Designing a nanobody against a NifU family protein

A protein surface built largely from β-strands, with polar, acidic and aliphatic side chains side by side, poses a chemical problem. A binder has to cover the greasy groups while compensating the polar ones for the water they lose. The target here, a bacterial SUF system FeS assembly protein of the NifU family, offered such a site to a 119-residue nanobody. All structures and binding outcomes were computed rather than measured.

Target sequence: MDIYAQNIIDHYHAPHNCGRLSEPKLSSSQVNISCGDQIVVDMKIEDDKIKDLKFEADGCAISIAAMSLLSDYLLNKNKAEVLALKYQDILNILGVPVAERRYKCVLLGLLAVQNIILKAENNPERTWDDLL

Starting nanobody: QVKLEESGGGLVQAGRSLRLSCAASEHTDSASVMGWFRQAPGKERESVAVIVWGFGTTSYADSVKGRFTISRDNAKKTLYLQMNSLKPEDTAVYYCAAKDGIRGDFDSWGQGTQVTVSS

This is the structural model for those sequences.
Amino acid sequence: MDIYAQNIIDHYHAPHNCGRLSEPKLSSSQVNISCGDQIVVDMKIEDDKIKDLKFEADGCAISIAAMSLLSDYLLNKNKAEVLALKYQDILNILGVPVAERRYKCVLLGLLAVQNIILKAENNPERTWDDLL
Amino acid sequence: QVKLEESGGGLVQAGRSLRLSCAASEHTDSASVMGWFRQAPGKERESVAVIVWGFGTTSYADSVKGRFTISRDNAKKTLYLQMNSLKPEDTAVYYCAAKDGIRGDFDSWGQGTQVTVSS
């Protein structure tokens, strides 16, 4: 089993940064009925940087592993760096091929995270297609 | 566990509209997920639409997207399904369902309301 496939398995079974944050915090939610995926993300932003992040999710292995890997990547990133991430960036983080029809599984966490920032800035929230 | 009671079903001509309601008891929080499911005769129950109650985030089955709208009224603790442009294929028993938080299965179910769409 290659290192990327093992990484998916590890992050699916023991996702990093699971849980909820206490107030004050910023939050958003995403759902994808096609895969039965659901997520809530809590985040704390200080000095334009992601200082803390936790999430709870139910869904497929790709959705959970993608968010777990992303959650580690996002710590100490600034808002502009986070808003620049797209679908291909998450595929690169996963390191495995994902069927095209499962693109919402790949994007579940990223969309939730970006919409935390966009809501906090009083900007329009993004949809799935905005991240492709 | 939330108590759920559906209403608003009936017989309707294709192309017309119906609005389903689901009265929910207390204990809905911001992370609770609610939804509408349906089961046609001889078929498995399927998801129609879901909403994360406090956030308002929604998702729809492809077969109903653009025709159905899920919504909620937090003050009345009521979930709605607006069904427009109804088709005979939409004929089913429609169920309201809820779960506490994001994780786990839907564990609260209504009794169901029949929707029949005639051609």
């Amino acid at each position: 089993m290659d290192i990327y496939a093992q990484n998916i398995i590890d992050h699916y079974h023991a996702p990093h940064n699971c849980g909820r944050l206490s107030e004050p915090k910023l939050s958003s939610s995403q759902v994808n009925i096609s895969c039965g995926d659901q997520i809530v993300v809590d985040m704390k932003i200080e000095d334009d940087k992601i200082k803390d992040l936790k999430f709870e999710a139910d869904g497929c292995a790709i959705s959970i592993a993608a968010m777990s890997l992303l959650s580690d990547y996002l710590l100490n990133k600034n808002k502009a760096e986070v808003l620049a991430l797209k679908y291909q960036d998450i595929l690169n983080i996963l390191g495995v091929p994902v069927a095209e029809r499962r693109y919402k599984c790949v994007l579940l966490g990223l969309l939730a995270v970006q919409n935390i920032i966009l809501k906090a800035e009083n900007n329009p929230e993004r949809t799935w297609d905005d991240l492709l | 566990q939330v108590k759920l009671e559906e209403s608003g079903g009936g017989l309707v001509q294709a192309g017309r509209s119906l609005r389903l309601s689901c009265a929910a008891s207390e204990h809905t929080d911001s992370a609770s997920v609610m939804g509408w499911f349906r089961q046609a005769p001889g078929k498995e129950r399927e998801s129609v639409a879901v909403i994360v109650w406090g956030f308002g985030t929604t998702s729809y089955a492809d077969s109903v997207k653009g025709r159905f709208t899920i919504s909620r009224d937090n003050a009345k603790k009521t979930l709605y399904l607006q069904m427009n442009s109804l088709k005979p294929e939409d004929t089913a028993v429609y169920y309201c369902a809820a779960k506490d938080g994001i994780r786990g299965d839907f564990d609260s179910w209504g009794q169901g309301t029949q929707v029949t769409v005639s051609s």

Residues are numbered sequentially along each chain, without an antibody numbering scheme, and every substitution belongs to the binder. In the starting model, CDR2 lay along target residues S27 to I33, while CDR3 met target Q38 to V40 and E56 to D58. Each step began from the best design so far.

Step 1 combined I102V, R103K and F106L in CDR3. Binder I102 had rested against target Q38, I39, V40, E56 and A57, while the other two residues only grazed the target. Introduced into the starting design, the substitutions produced a large predicted loss in binding. No reliable complex emerged, so the cause could not be located.

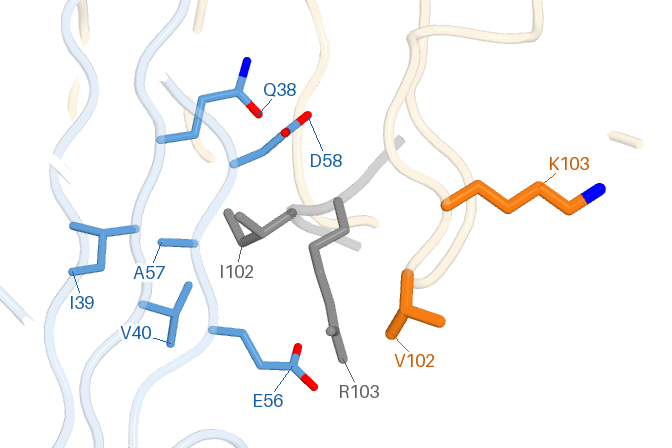
I102V and R103K overlaid on the earlier pose near target Q38 to V40 and E56 to D58, with old side chains gray, new ones orange and target residues blue. Here and below, any dashes link polar atoms that lie close in one sampled model; the text follows the consensus of the predictions, so the two can differ.

Step 2 paired V33T with S59N. Binder V33 had touched target Q38, and binder S59 had lain against target V31, N32 and I33, hydrogen bonding to the I33 backbone. As modeled, the pair appeared to impair binding severely. The nanobody found no convincing placement, and neither change could be blamed individually.

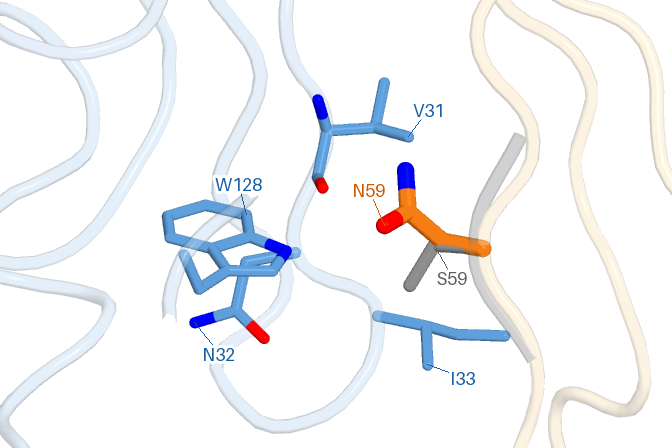
S59N overlaid on the earlier pose beside target V31, N32, I33 and W128.

Step 3 made I102L and R103G, changing the isoleucine between the target's Q38 and E56 strands and its lightly engaged neighbor. The combination seemed strongly unfavorable to predicted binding. There was no dependable pose to inspect, although altered branching or a more flexible loop could have contributed.

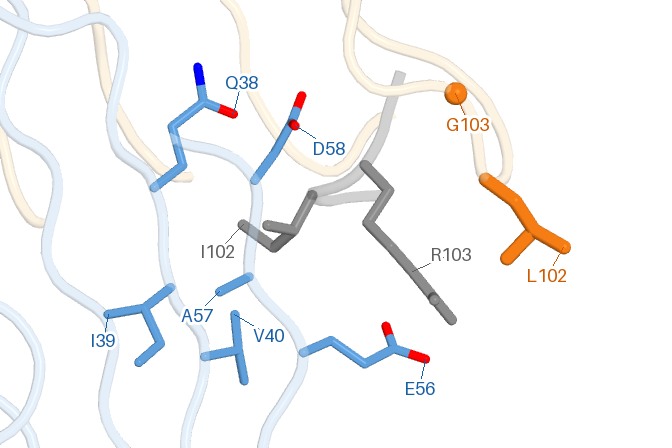
I102L and R103G overlaid on the earlier pose near target Q38 to V40 and E56 to D58.

Step 4 made S59D alone, at the serine beside target V31 to I33. The mutant was expected to bind more avidly than the start and became the best design so far. The aspartate kept the backbone hydrogen bond, formed a salt bridge with target K104, and both contacted and hydrogen bonded to target W128. Elsewhere, the backbone of binder A31 gained a bond to target Q38, while binder K99 lost its salt bridge with target D58. A short carboxylate probably helped by reaching new polar partners while preserving the existing bond.

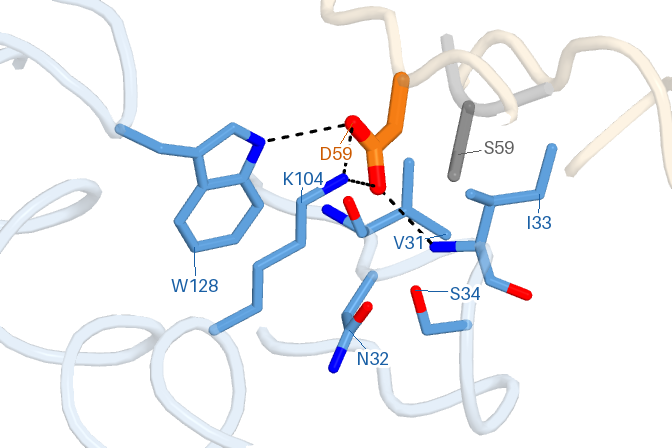
S59D among target V31 to S34, K104 and W128.

Step 5 made I102V alone, shortening the side chain that touched target Q38 to V40, E56 and A57. Applied to this binder, it yielded roughly equivalent predicted binding and was not kept. Valine lost target I39 but held the other contacts, suggesting that the missing methyl group mattered little here.

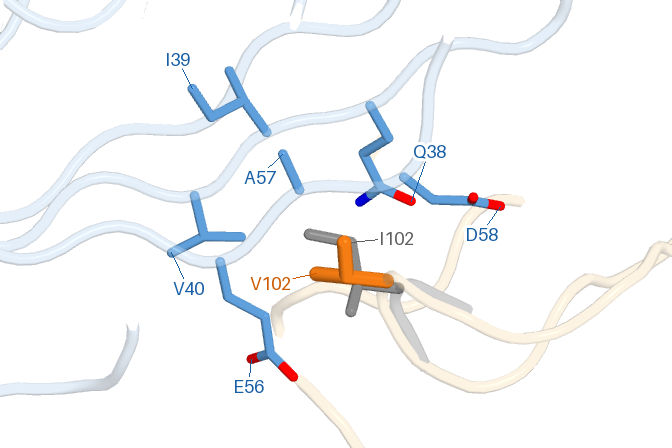
I102V beside target Q38 to V40 and E56 to D58.

Step 6 combined A31I and V50A. Binder A31 had bonded through its backbone to target Q38, and binder V50 had covered target V31 and I33. Together they produced no appreciable change in predicted binding and were set aside. The Q38 bond and the contact from binder position 50 to I33 disappeared, while the salt bridge from binder K99 returned. Either the losses were minor or that bridge offset them.

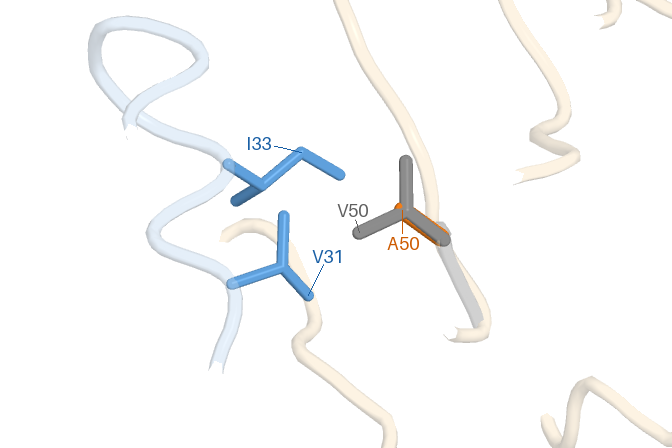
V50A beside target V31 and I33.

Step 7 combined D29S, D59S and I102V. Binder D29 had no lasting contact, D59 engaged target I33, K104 and W128, and I102 sat between its two target strands. The modeled variant appeared to bind far more weakly. Binder S59 and V102 only brushed the surface, and K99 shifted toward target G36 and D37. Since I102V alone had been tolerated, losing the aspartate was a likely contributor, though the changes may have compounded one another.

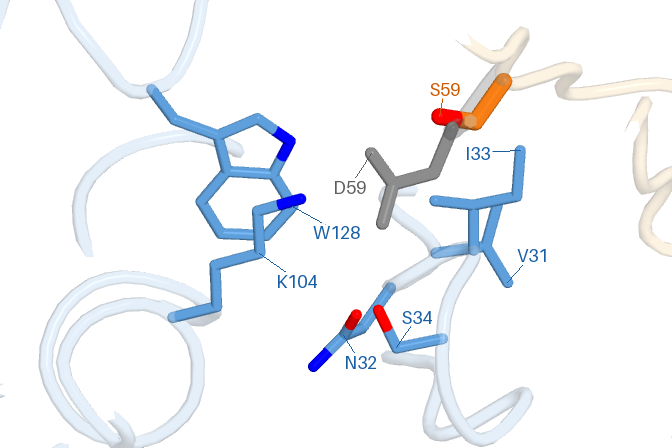
D59S among target V31 to S34, K104 and W128.

Step 8 paired D59N, at the aspartate bridging to target K104, with G104R, at a binder glycine that skimmed target D58. Placed in the best design so far, they seemed highly unfavorable to computed binding. No credible complex formed. Lost charge and added bulk in CDR3 were both plausible causes.

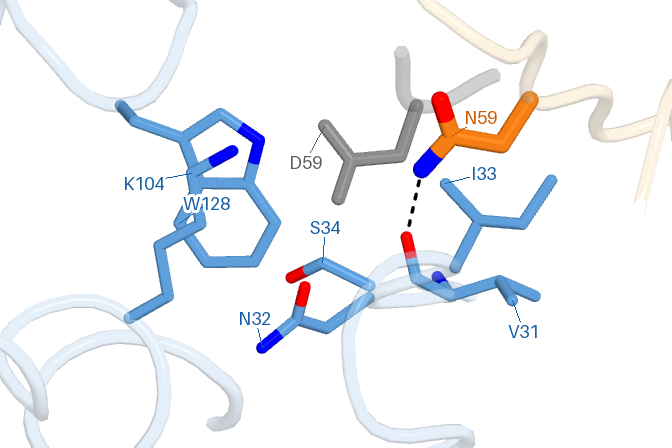
D59N among target V31 to S34, K104 and W128.

Step 9 made V52I and F55Y in CDR2. Binder V52 had touched target S29 and V31, and F55 had covered target S27 to S29 and V40. The double mutant was predicted to bind more avidly and was carried forward. Both residues kept their contacts, and the tyrosine added hydrogen bonds to target R20 and S27. Binder K99 regained its salt bridge, while D59 lost its own. The hydroxyl plausibly suited this polar patch, but its effect was not separated from that of the larger isoleucine.

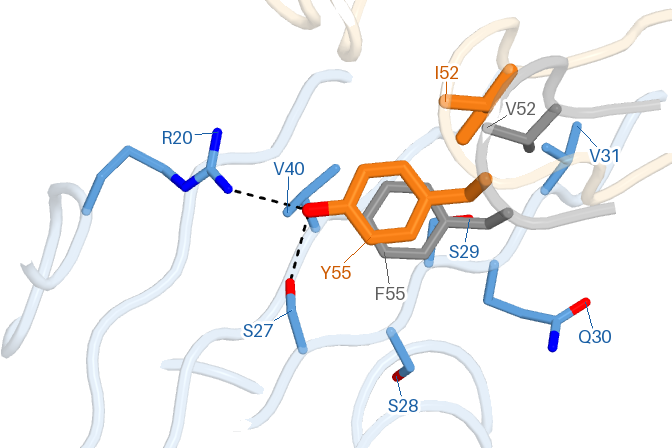
F55Y and V52I beside target R20, S27 to V31 and V40.

Step 10 combined V33F, Y55N and R103T. Binder V33 and R103 had made only glancing contacts, whereas Y55 supplied ring packing and bonds to target R20 and S27. These substitutions yielded a far looser predicted binder, with no trustworthy pose. Removing one ring or crowding in another might have been responsible.

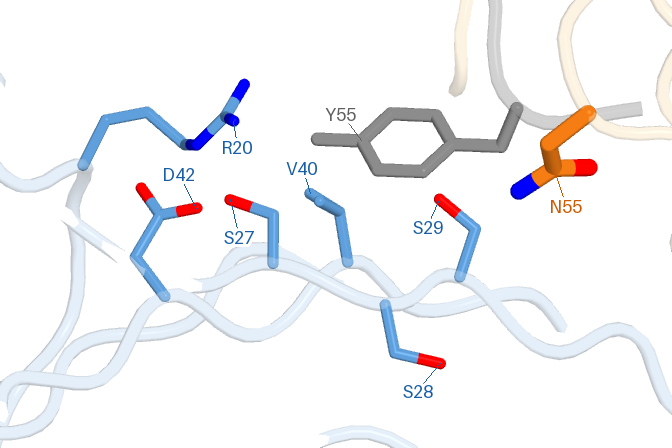
Y55N near target R20, S27 to S29, V40 and D42.

Step 11 made D29S, S32G and T58E, at three binder positions without persistent target contacts. Introduced into the best design so far, they produced a predicted gain in binding, and all were retained. None of the new residues engaged the target steadily, although binder I102 regained contact with target I39. The contacts did not readily explain the gain, which may have come from loop conformation.

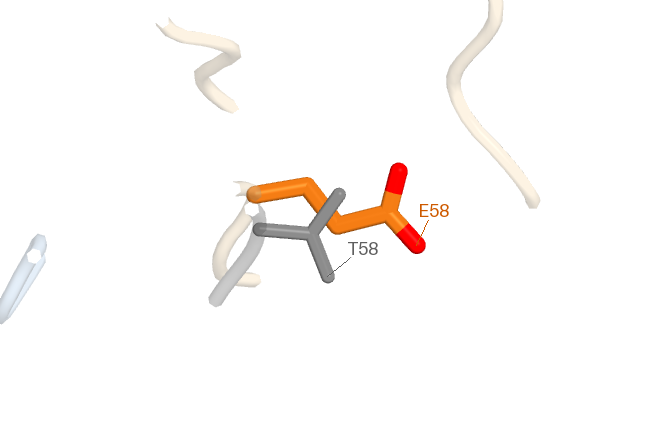
T58E, with no target residue near enough to be drawn.

Step 12 paired T57Q with R103Y. Binder T57 had hydrogen bonded to target S29 and lain along S29 to V31, while R103 grazed target E56 to D58. In the model, the pair appeared to impair binding. Glutamine bonded to target Q30 and the V31 backbone, tyrosine leaned on target D58, and binder D59 recovered its salt bridge. However, binder Y55 lost its bond to target S27 and its contact with V40, and D59 lost target V31. The new interactions may have come at the expense of the existing CDR2 fit.

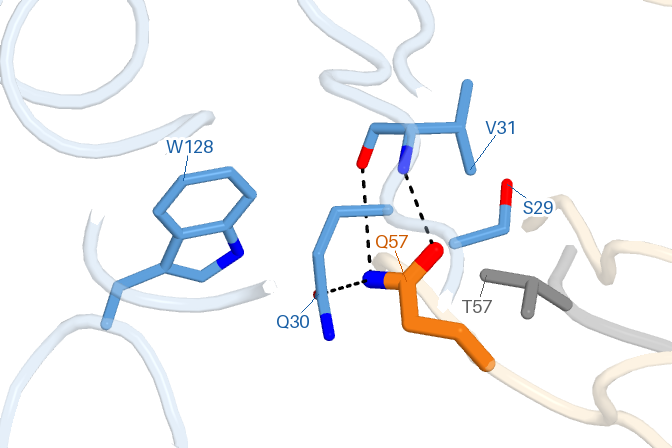
T57Q beside target S29, Q30, V31 and W128.

Step 13 combined Y55F and D59N, altering the tyrosine bonded to target R20 and S27 and the aspartate against target V31 and I33. The pair seemed very unfavorable to predicted binding. Phenylalanine kept the packing but lost both hydrogen bonds, while asparagine bonded to the target backbone at V31 and I33. Those backbone bonds apparently could not make up for the missing hydroxyl, the missing charge, or both.

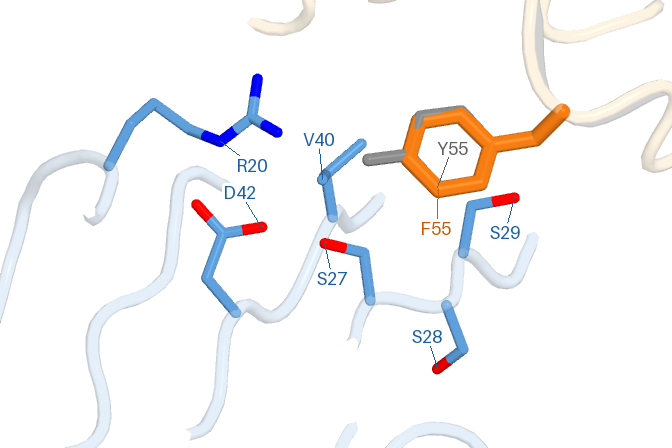
Y55F near target R20, S27 to S29, V40 and D42.

Step 14 made D59E and R103S. The aspartate had bonded to the target I33 backbone, and the arginine had lightly touched target E56 to D58. The mutant was expected to bind much less avidly. Glutamate reached target W128 but gave up the backbone bond, and binder Y55 lost its bond to target S27. The longer acid may have displaced CDR2, though R103S could also have contributed.

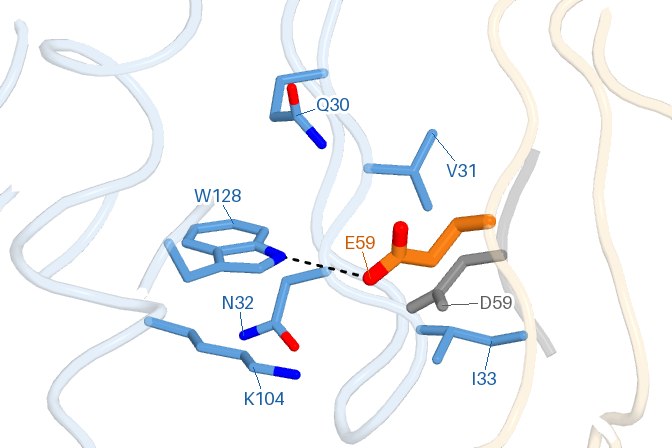
D59E among target Q30 to I33, K104 and W128.

Step 15 combined Y55F, K99E and I102L. Binder Y55 had bonded to target R20 and S27, K99 had bonded to target Q38, and I102 had covered the patch around target V40. Applied together, they yielded a much looser predicted binder without a settled pose. Placing glutamate near acidic target D58 was one possible cause among several.

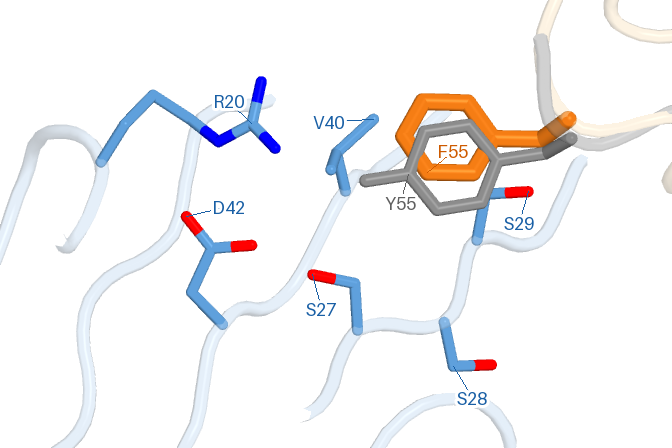
Y55F beside target R20, S27 to S29, V40 and D42.

Step 16 made D59L alone, replacing the residue that touched target V31 and bonded to the I33 backbone. It produced a large loss in predicted binding, and the nanobody could not be placed reliably. Leucine's side chain cannot hydrogen bond, so this position probably needed polarity despite its greasy neighbors.

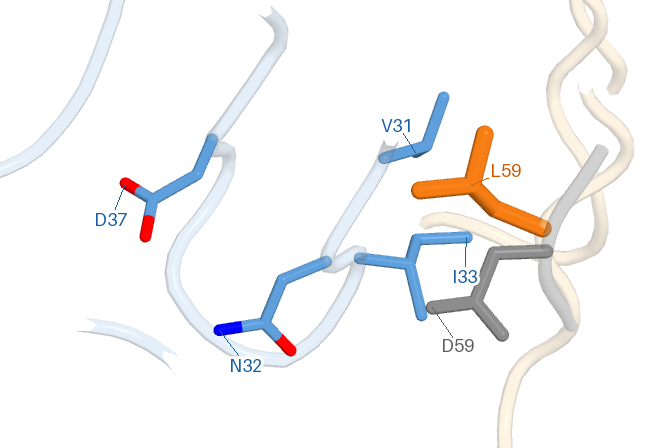
D59L overlaid on the earlier pose near target V31, N32, I33 and D37.

Step 17 combined I52L, Y55F and I102L. Binder I52 had touched target S29 and V31, Y55 had bonded to target R20 and S27, and I102 had spanned target Q38 to V40, E56 and A57. The modeled changes appeared to impair binding greatly. Binder L52 traded target S29 for Q38, F55 lacked both hydrogen bonds, and L102 lost target Q38 and A57. Different branching and the absent hydroxyl could each have weakened the fit.

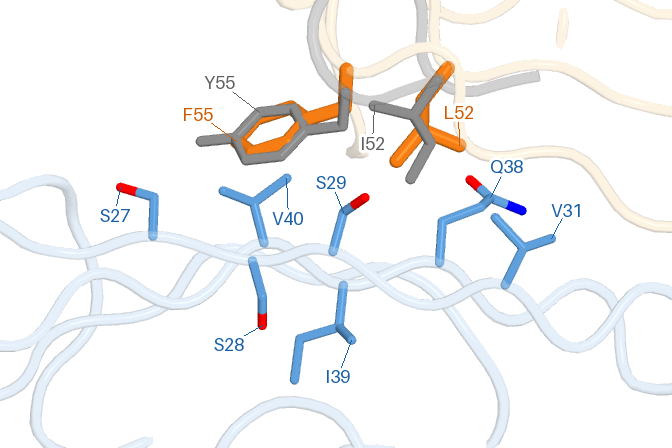
Y55F and I52L beside target S27 to S29, V31 and Q38 to V40.

The best design overall came from step 11 and carried D29S, S32G, V52I, F55Y, T58E and S59D. It was predicted to bind far better than the start, with a confidently modeled interface.

Final nanobody: QVKLEESGGGLVQAGRSLRLSCAASEHTSSAGVMGWFRQAPGKERESVAVIIWGYGTEDYADSVKGRFTISRDNAKKTLYLQMNSLKPEDTAVYYCAAKDGIRGDFDSWGQGTQVTVSS

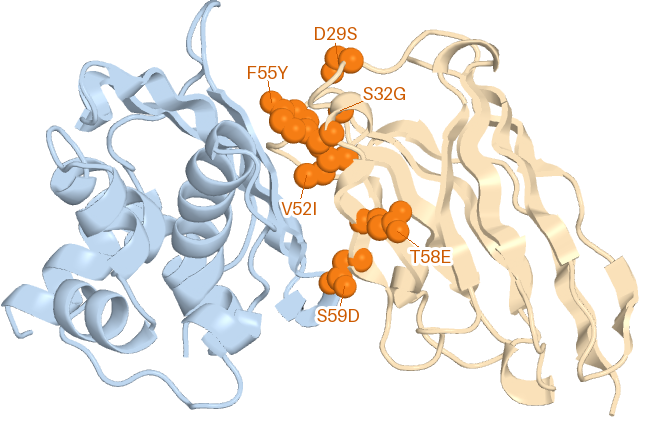
The whole final complex, with the target pale blue, the binder pale orange and side chains that differ from the start as orange spheres.

The predictions favored a binder whose CDR2 followed the target from S27 to I33. The clearest preference was for aspartate at binder position 59, short, acidic and bonded to the target I33 backbone. Its salt bridge was absent from the final model and so was unlikely to be the whole explanation. Tyrosine at 55 and isoleucine at 52 were favored as a pair, combining packing with hydrogen bonds to target R20 and S27. Binder T57 supplied a small polar partner for target S29, and binder S47 and V50 covered target I33.

In CDR3, the favored design used K99 to bond to target Q38, the G104 backbone to bond to target D58, and a β-branched hydrophobe at 102, where valine served about as well as isoleucine when tested alone. Binder S29, G32 and E58 were favored as a group, apparently indirectly. The predictions argued directly against leucine at 59. Less certainly, because these came with other substitutions, they also argued against asparagine or glutamate at 59, leucine at 102, replacing R103, reversing the charge at 99, and removing the hydroxyl or ring at 55.